The MIT domain of human ubiquitin carboxyl-terminal hydrolase 8 presents an antibody with a mixed surface: helices on which nonpolar side chains lie among lysines and glutamates. A binder must cover the former without stripping water from the latter and leaving their charges unpaired.

The target sequence: TKSYVHSALKIFKTAEECRLDRDEERAYVLYMKYVTVYNLIKKRPDFKQQQDYFHSILGPGNIKKAVEEAERLSESLKLRYEEA

The starting antibody Fv: VH: QVQLVESGGGVVRPGRSLRLSCAASGFTFRIYDMNWVRQAPGKGLEWVAYISSNGNEKYYRDSVKGRFTISRDDSKNTLYLQMNSLRTEDTAVYYCARGTLLFFIGLGYHNALNVWGLGTTVTVSS VL: DIVMTQSPLSLSVTPGEPASISCRSSQSLVVAEGYDLLDWYLQKPGHSPQLLIYLDLPYSSGVPDRFSGSGSGTEYTLKISRVEAEDVGVYYCMQSLQFPLTFGQGTKLEIK

The predicted pose of the binder on its target:
């Protein structure tokens, strides 16, 4: 359980690094991986019991940012594919 | 600002036609799937029609199939709904709605409706 | 067609108290990556609907933290931890798994 949460944090941080480096495809994939892992954690039977722990490690706004950035990157990537 | 503005509503008698337009601004219209959703007075939301970003896929609710046609003109950033053989049960506020892009790369199409227009009113009465 | 059933259809809540709205689908909305293709919309009085919850996750940083979605499979719940006056309106769930896209009947939230 705790390794899941730390792996998710690493995924989010790496997504942020890729975004700042303008590696949009990799950033998109990593943000979506974070969203997927968050969704799996959220569905665990013990989620409410561990919610404060998850937020202490992951930051409560990171899921909102991941969804927002993934949507923005989707737009950018689809435009690039249509130019090809 | 991302915006959708519908027009073309009005009062018509049964059997007549109307063409609704939805003007898009503030985003790149041609890459988004688009939908029409309606709401009869005092009632809930009802999905009407969908068109894919490239225009190659269209879907309709059964009650409007054969009567309504969704189309788009990407050069004008405009979505259309041609409504023929109108019936009193078509009376509603009609919204255009933009589909999300989040899953276009990995998971297929999802039609969460993340931007809605202001609505245009269609009244079909004798 | 996938039938979406909301309950309650109407509720009155004292400001500051929690609210809970249920949505049940006639078939599972879960897809391969574990996502639930279930969204929640709010239509405030006199306004167009707005997306609140996307894939049972908060849609954006503009959605207050007091809103959360939970559930999986065929049963979903929208929770508001502390209701505020601005939360008044009609809440709809919608499935996006298959066409035709279908909404629940709506749940009207009022302040007591």
């Amino acid at each position: 359980t705790k390794s899941y949460v730390h792996s998710a944090l690493k995924i989010f941080k790496t997504a942020e690094e890729c975004r700042l480096d303008r590696d949009e495809e990799r950033a998109y994939v990593l943000y979506m991986k974070y969203v997927t892992v968050y969704n799996l954690i959220k569905k665990r039977p013990d989620f409410k019991q561990q919610q404060d722990y998850f937020h202490s490690i992951l930051g409560p706004g990171n899921i909102k940012k991941a969804v927002e950035e993934a949507e923005r990157l989707s737009e950018s990537l689809k435009l690039r594919y249509e130019e090809a | 600002q991302v915006q959708l503005v519908e027009s073309g509503g009005g009062v018509v008698r049964p059997g007549r036609s109307l063409r609704l337009s939805c003007a898009a601004s503030g985003f790149t219209f041609r890459i988004y799937d688009m939908n029409w959703v309606r709401q009869a007075p005092g009632k809930g939301l009802e999905w009407v029609a969908y068109i894919s970003s490239n225009g190659n896929e269209k879907y309709y609710r059964d009650s409007v199939k054969g009567r309504f046609t969704i189309s788009r003109d990407d050069s004008k950033n405009t979505l259309y709904l041609q409504m023929n053989s109108l019936r009193t049960e078509d009376t509603a506020v009609y919204y255009c709605a933009r589909g999300t892009l989040l899953f276009f790369i990995g998971l297929g199409y999802h039609n969460a409706l993340n931007v809605w227009g202001l609505g245009t009113t269609v009244t079909v009465s004798s | 067609d996938i039938v979406m059933t909301q309950s309650p259809l109407s509720l009155s809540v004292t400001p500051g108290e929690p609210a809970s709205i249920s949505c049940r689908s006639s078939q599972s909305l879960v897809v391969a990556e574990g996502y639930d293709l279930l969204d929640w919309y709010l239509q405030k009085p006199g306004h167009s609907p707005q997306l609140l919850i996307y894939l049972d996750l908060p849609y954006s940083s503009g959605v207050p933290d007091r809103f959360s979605g939970s559930g999986s499979g065929t049963e979903y719940t929208l929770k508001i931890s502390r209701v505020e006056a601005e939360d008044v309106g009609v809440y709809y769930c919608m499935q996006s798994l298959q066409f035709p896209l279908t909404f629940g009947q709506g749940t009207k939230l009022e302040i007591k």

Every structure and binding outcome here comes from a computational prediction, and none is measured. Binder residues are marked HC (heavy chain) or LC (light chain), and unmarked residues belong to the target. Numbering is sequential along each chain rather than by an antibody scheme. The parent is the best design so far.

The first change, LC L101P, replaces a CDR-L3 leucine that has no lasting contact with the target. When it enters the starting design, predicted binding improves slightly. The proline makes no lasting contact either, so the interface does not explain the gain. This variant becomes the parent.

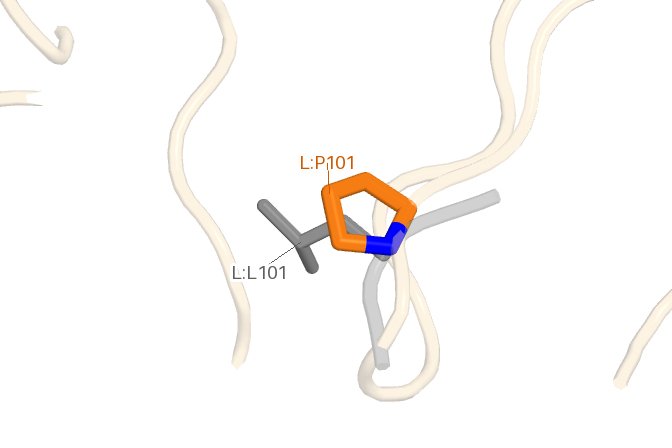
LC L101P, with the old side chain gray and the new one orange; target residues, blue in close-ups, are too distant to appear here. Throughout, dashed lines are the polar contacts of just the one model drawn; some don't hold up in repeat predictions, and the text doesn't count them.

LC E33F replaces a CDR-L1 glutamate that grazes T36. The variant is no different from the parent in predicted binding and is set aside. The ring rests on T36 and its backbone hydrogen-bonds to N39, but the salt bridge from HC R30 to E82 is lost, perhaps offsetting these gains.

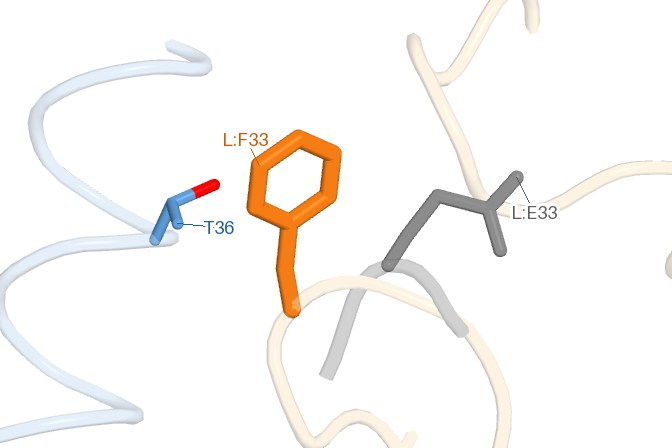
LC E33F beside target T36.

HC G106F and HC Y109P alter CDR-H3 residues without stable target contacts, while LC S60D replaces a CDR-L2 serine that brushes K64. The variant is predicted to associate about as readily as the parent, which stays. HC F106 only skims Y28 and M32, and LC D60 lies against E68, where like charges may cancel any benefit.

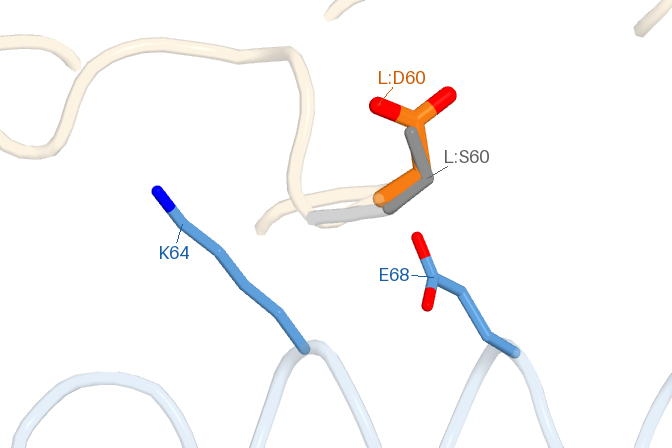
LC S60D with target K64 and E68.

LC Y59M replaces a CDR-L2 tyrosine in light contact with K64, V67, E68 and E71. With this change, predicted binding declines, and the parent is kept. The methionine merely brushes K64, while the LC D56 salt bridge to K42 and hydrogen bonds from HC L101 and HC N114 to E71 disappear. In this setting the tyrosine may help position its neighbours.

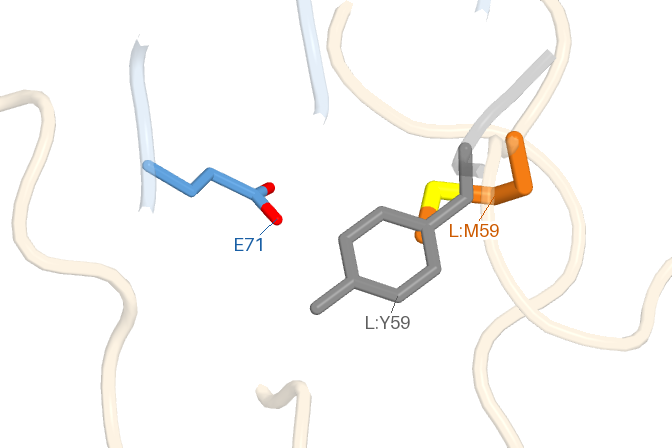
LC Y59M with target E71.

HC F103D replaces a CDR-H3 ring lying against S74 and K78. The variant matches the parent in predicted binding and is not retained. The aspartate only grazes Y28 and M32, but new hydrogen bonds from HC Y32 to E75 and HC T100 to E71 may compensate.

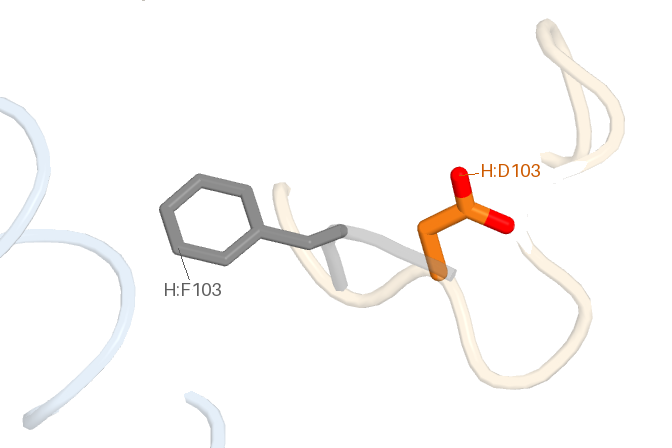
HC F103D, with the old binder laid onto the new pose and no target residue near enough to draw.

LC Y59M returns alongside HC G106H and HC A112S, which alter CDR-H3 residues lacking lasting target contacts. The variant is expected to associate about as readily as the parent, which remains. Neither new HC residue engages the target, and the methionine again just brushes K64. The contacts do not clearly explain why its earlier penalty vanishes.

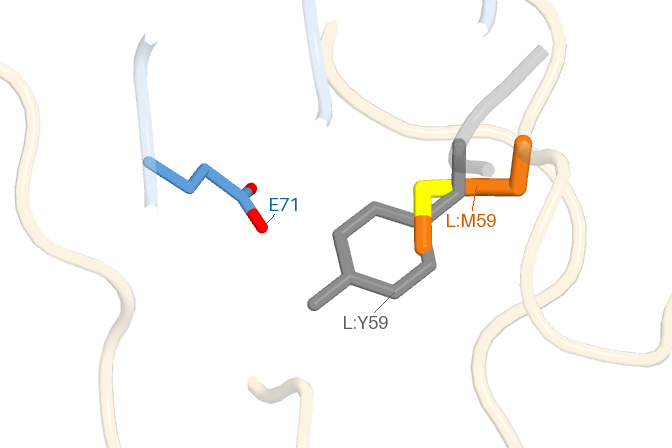
LC Y59M in the combined variant, with target E71.

HC L102Y replaces a CDR-H3 leucine seated on M32 and A70, and LC P58I replaces a CDR-L2 proline resting against K64. When both enter the parent, predicted binding declines, so neither is kept. The tyrosine retains M32 and hydrogen-bonds to E71 but leaves A70, while the isoleucine turns to V35 and V67. Either the larger ring or the loss of proline's rigidity could be responsible.

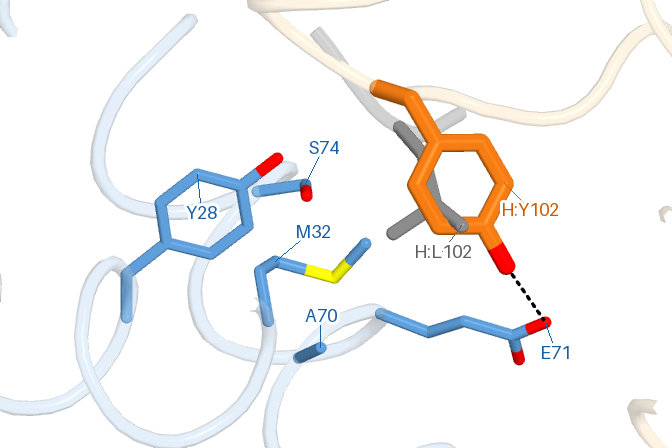
HC L102Y among target Y28, M32, A70, E71 and S74.

LC Y35F removes the hydroxyl from a CDR-L1 tyrosine that lies on V35 and hydrogen-bonds to T36. It comes with LC Y59M and LC S60V, at positions that touch the target only lightly. This variant is a stronger predicted binder than the parent and replaces it. LC F35 covers V35, T36 and N39, LC V60 grazes K64, and LC M59 now settles against V35, I63 and V67. Covering that nonpolar patch plausibly helps, although no single change can be credited, and methionine alone is unfavourable.

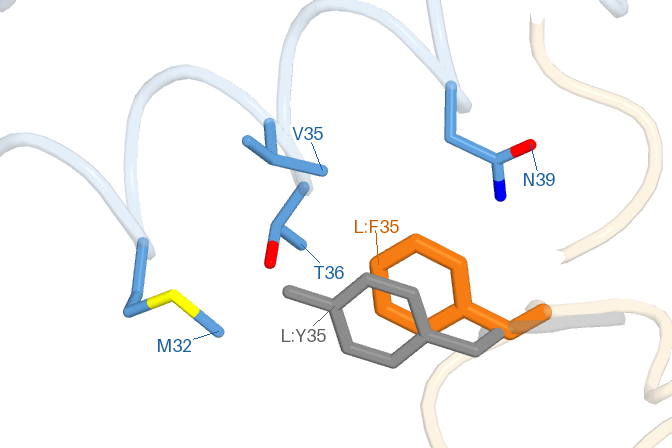
LC Y35F with target M32, V35, T36 and N39.

HC T100H replaces a CDR-H3 threonine that skims E71, while LC F35Y restores the hydroxyl to the ring over V35, T36 and N39. The variant is predicted to associate about as readily as the parent and is set aside. Histidine leans on E71, and tyrosine keeps the ring contacts while hydrogen-bonding to T36. Such bonding may only repay the cost of taking the hydroxyl out of water.

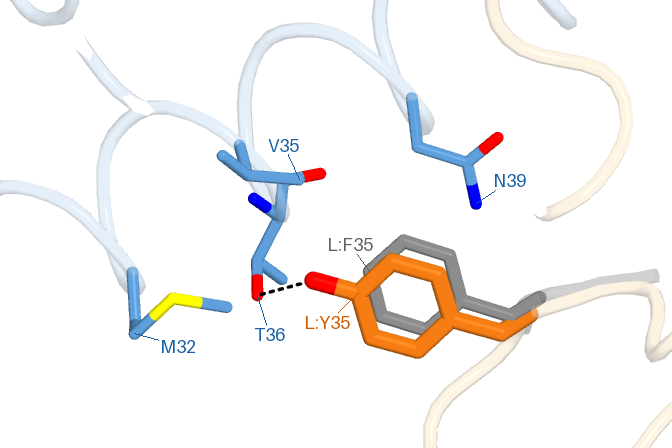
LC F35Y with target M32, V35, T36 and N39.

HC T100I replaces the same threonine near E71, and LC A32S alters a CDR-L1 alanine without a stable contact. When the pair is introduced, predicted binding improves, giving a new parent. The isoleucine lies against E71, HC L101 reaches K78, and HC F103 meets Y28. Because the serine stays clear of the target, isoleucine is the likelier contributor, perhaps by covering the glutamate's methylene groups, though its effect is not isolated.

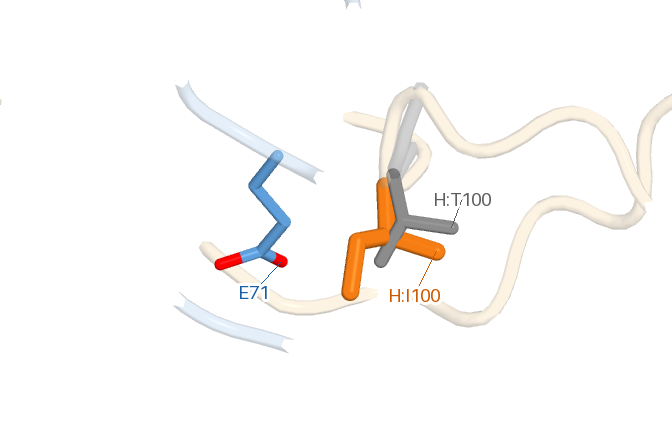
HC T100I beside target E71.

LC M59V shortens the side chain lodged against V35, I63 and V67. The variant is about equal to the parent in predicted binding, and methionine stays. Valine gives up V35 but holds I63 and V67, while HC F104 takes up contact with V35. A smaller nonpolar group apparently suffices.

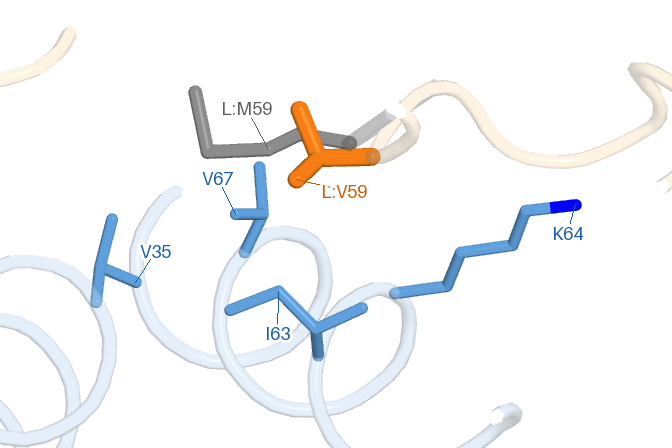
LC M59V with target V35, I63, K64 and V67.

HC L102N replaces the leucine against M32, A70 and E71, and LC F35S removes the ring over V35, T36 and N39. The variant is predicted to associate far less readily than the parent and is discarded. The pose shifts, with asparagine hydrogen-bonding to Y28 and serine scarcely reaching T36. Lost nonpolar burial is the likely cause, though each site's share is unknown.

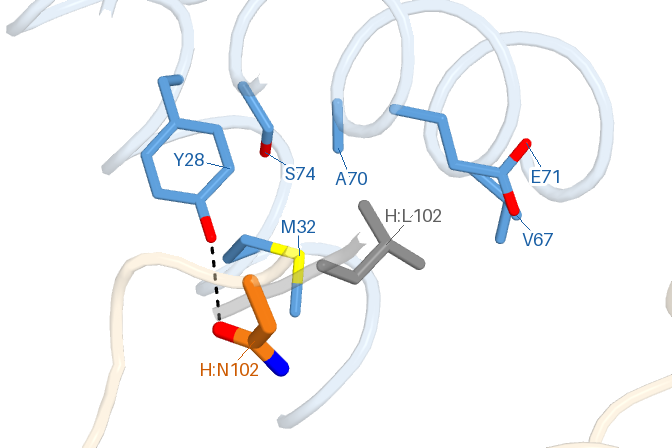
HC L102N among target Y28, M32, V67, A70, E71 and S74.

LC P58I, now alone, replaces a proline that lightly touches Y38, I63 and K64. On its introduction predicted binding declines, so proline stays. Isoleucine gains V67, but HC I100 loses its hold on E71 and HC L101 on K78. Proline may therefore shape CDR-L2 in a way that helps seat both chains.

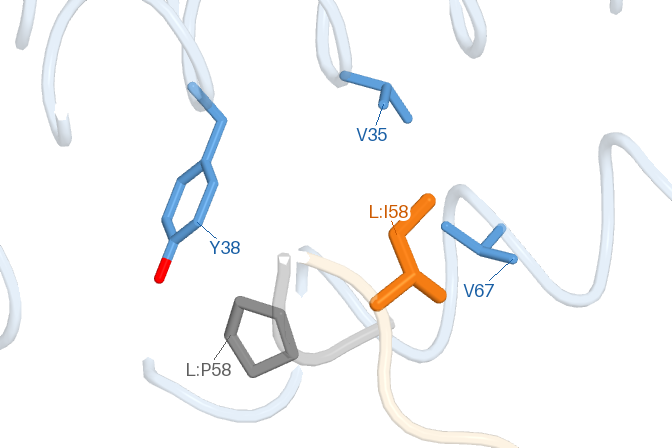
LC P58I with target V35, Y38 and V67.

HC I100D puts a carboxylate in place of the isoleucine lying against E71. The variant is a far weaker predicted binder than the parent, which is kept. Aspartate finds no lasting contact, and HC L101 no longer rests against S74 and K78. Repulsion from E71 is a reasonable inference, since threonine, histidine and isoleucine are all accommodated here.

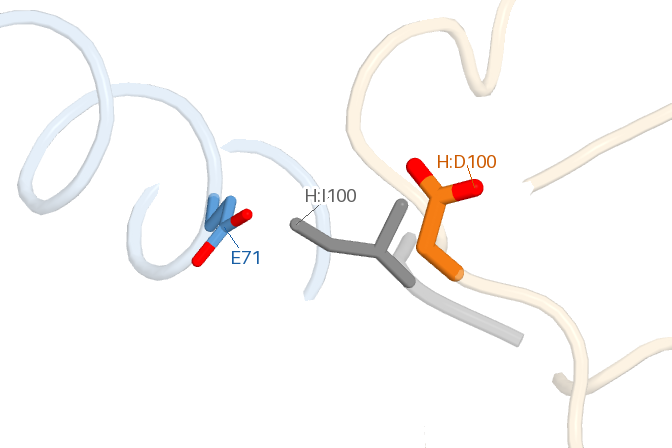
HC I100D beside target E71.

HC I31W replaces a CDR-H1 isoleucine that contacts E75, K78 and L79. With it come LC G34Q, at a glycine whose backbone hydrogen-bonds to N39 and K43, and LC F35T, at the ring over V35, T36 and N39. The variant is predicted to associate far less readily than the parent and is dropped. No reliable bound arrangement emerges, so crowding, backbone strain and loss of the ring remain only possible causes.

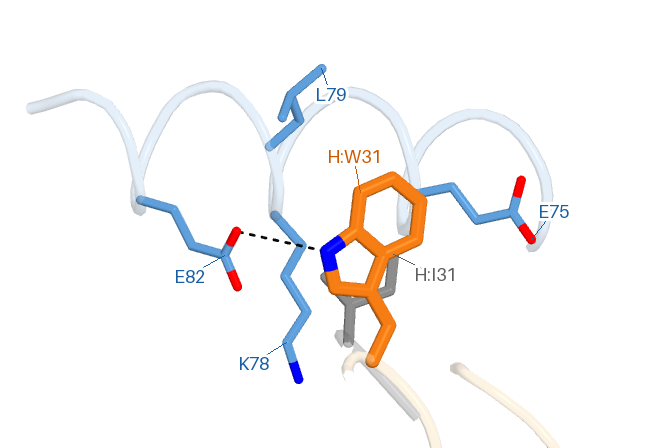
HC I31W with target E75, K78, L79 and E82.

The best design overall carries HC T100I with LC A32S, LC Y35F, LC Y59M, LC S60V and LC L101P. Its predicted binding is far better than that of the starting antibody, and its interface is modelled with moderate confidence.

Its sequence: VH: QVQLVESGGGVVRPGRSLRLSCAASGFTFRIYDMNWVRQAPGKGLEWVAYISSNGNEKYYRDSVKGRFTISRDDSKNTLYLQMNSLRTEDTAVYYCARGILLFFIGLGYHNALNVWGLGTTVTVSS VL: DIVMTQSPLSLSVTPGEPASISCRSSQSLVVSEGFDLLDWYLQKPGHSPQLLIYLDLPMVSGVPDRFSGSGSGTEYTLKISRVEAEDVGVYYCMQSLQFPPTFGQGTKLEIK

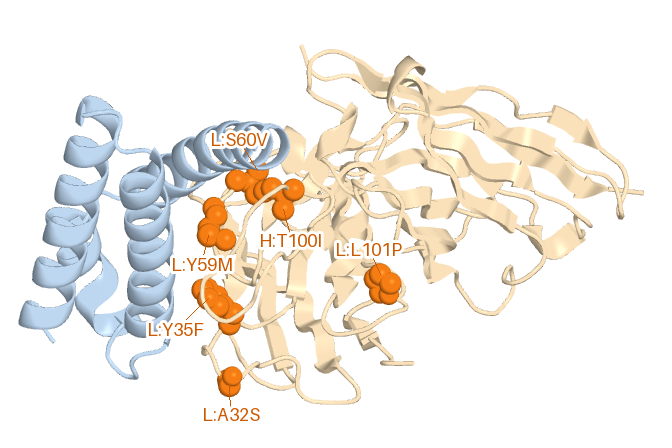
The whole final complex, with the target pale blue, the binder pale orange and side chains that differ from the start as orange spheres.

For this target, the predictions favour nonpolar contacts flanked by complementary charges. In CDR-H3, they favour isoleucine at HC 100 against E71 and leucine at HC 102 against M32 and A70. On the light chain, they favour an aromatic ring at LC 35 over V35 and T36, proline at LC 58 and, given the accompanying changes, methionine or valine at LC 59 against I63 and V67. Around these, the model pairs HC R30 with E82, LC D36 with K43, LC D56 with K42 and LC D65 with K64, although no variant tests these bridges directly.

The predictions disfavour an acid at HC 100, isoleucine at LC 58, and small polar residues at HC 102 and LC 35 together. HC I31 and LC G34 are prudently left alone, though the evidence comes only from a combined variant. An added contact is not in itself a predicted gain, since it often comes with losses elsewhere in the interface.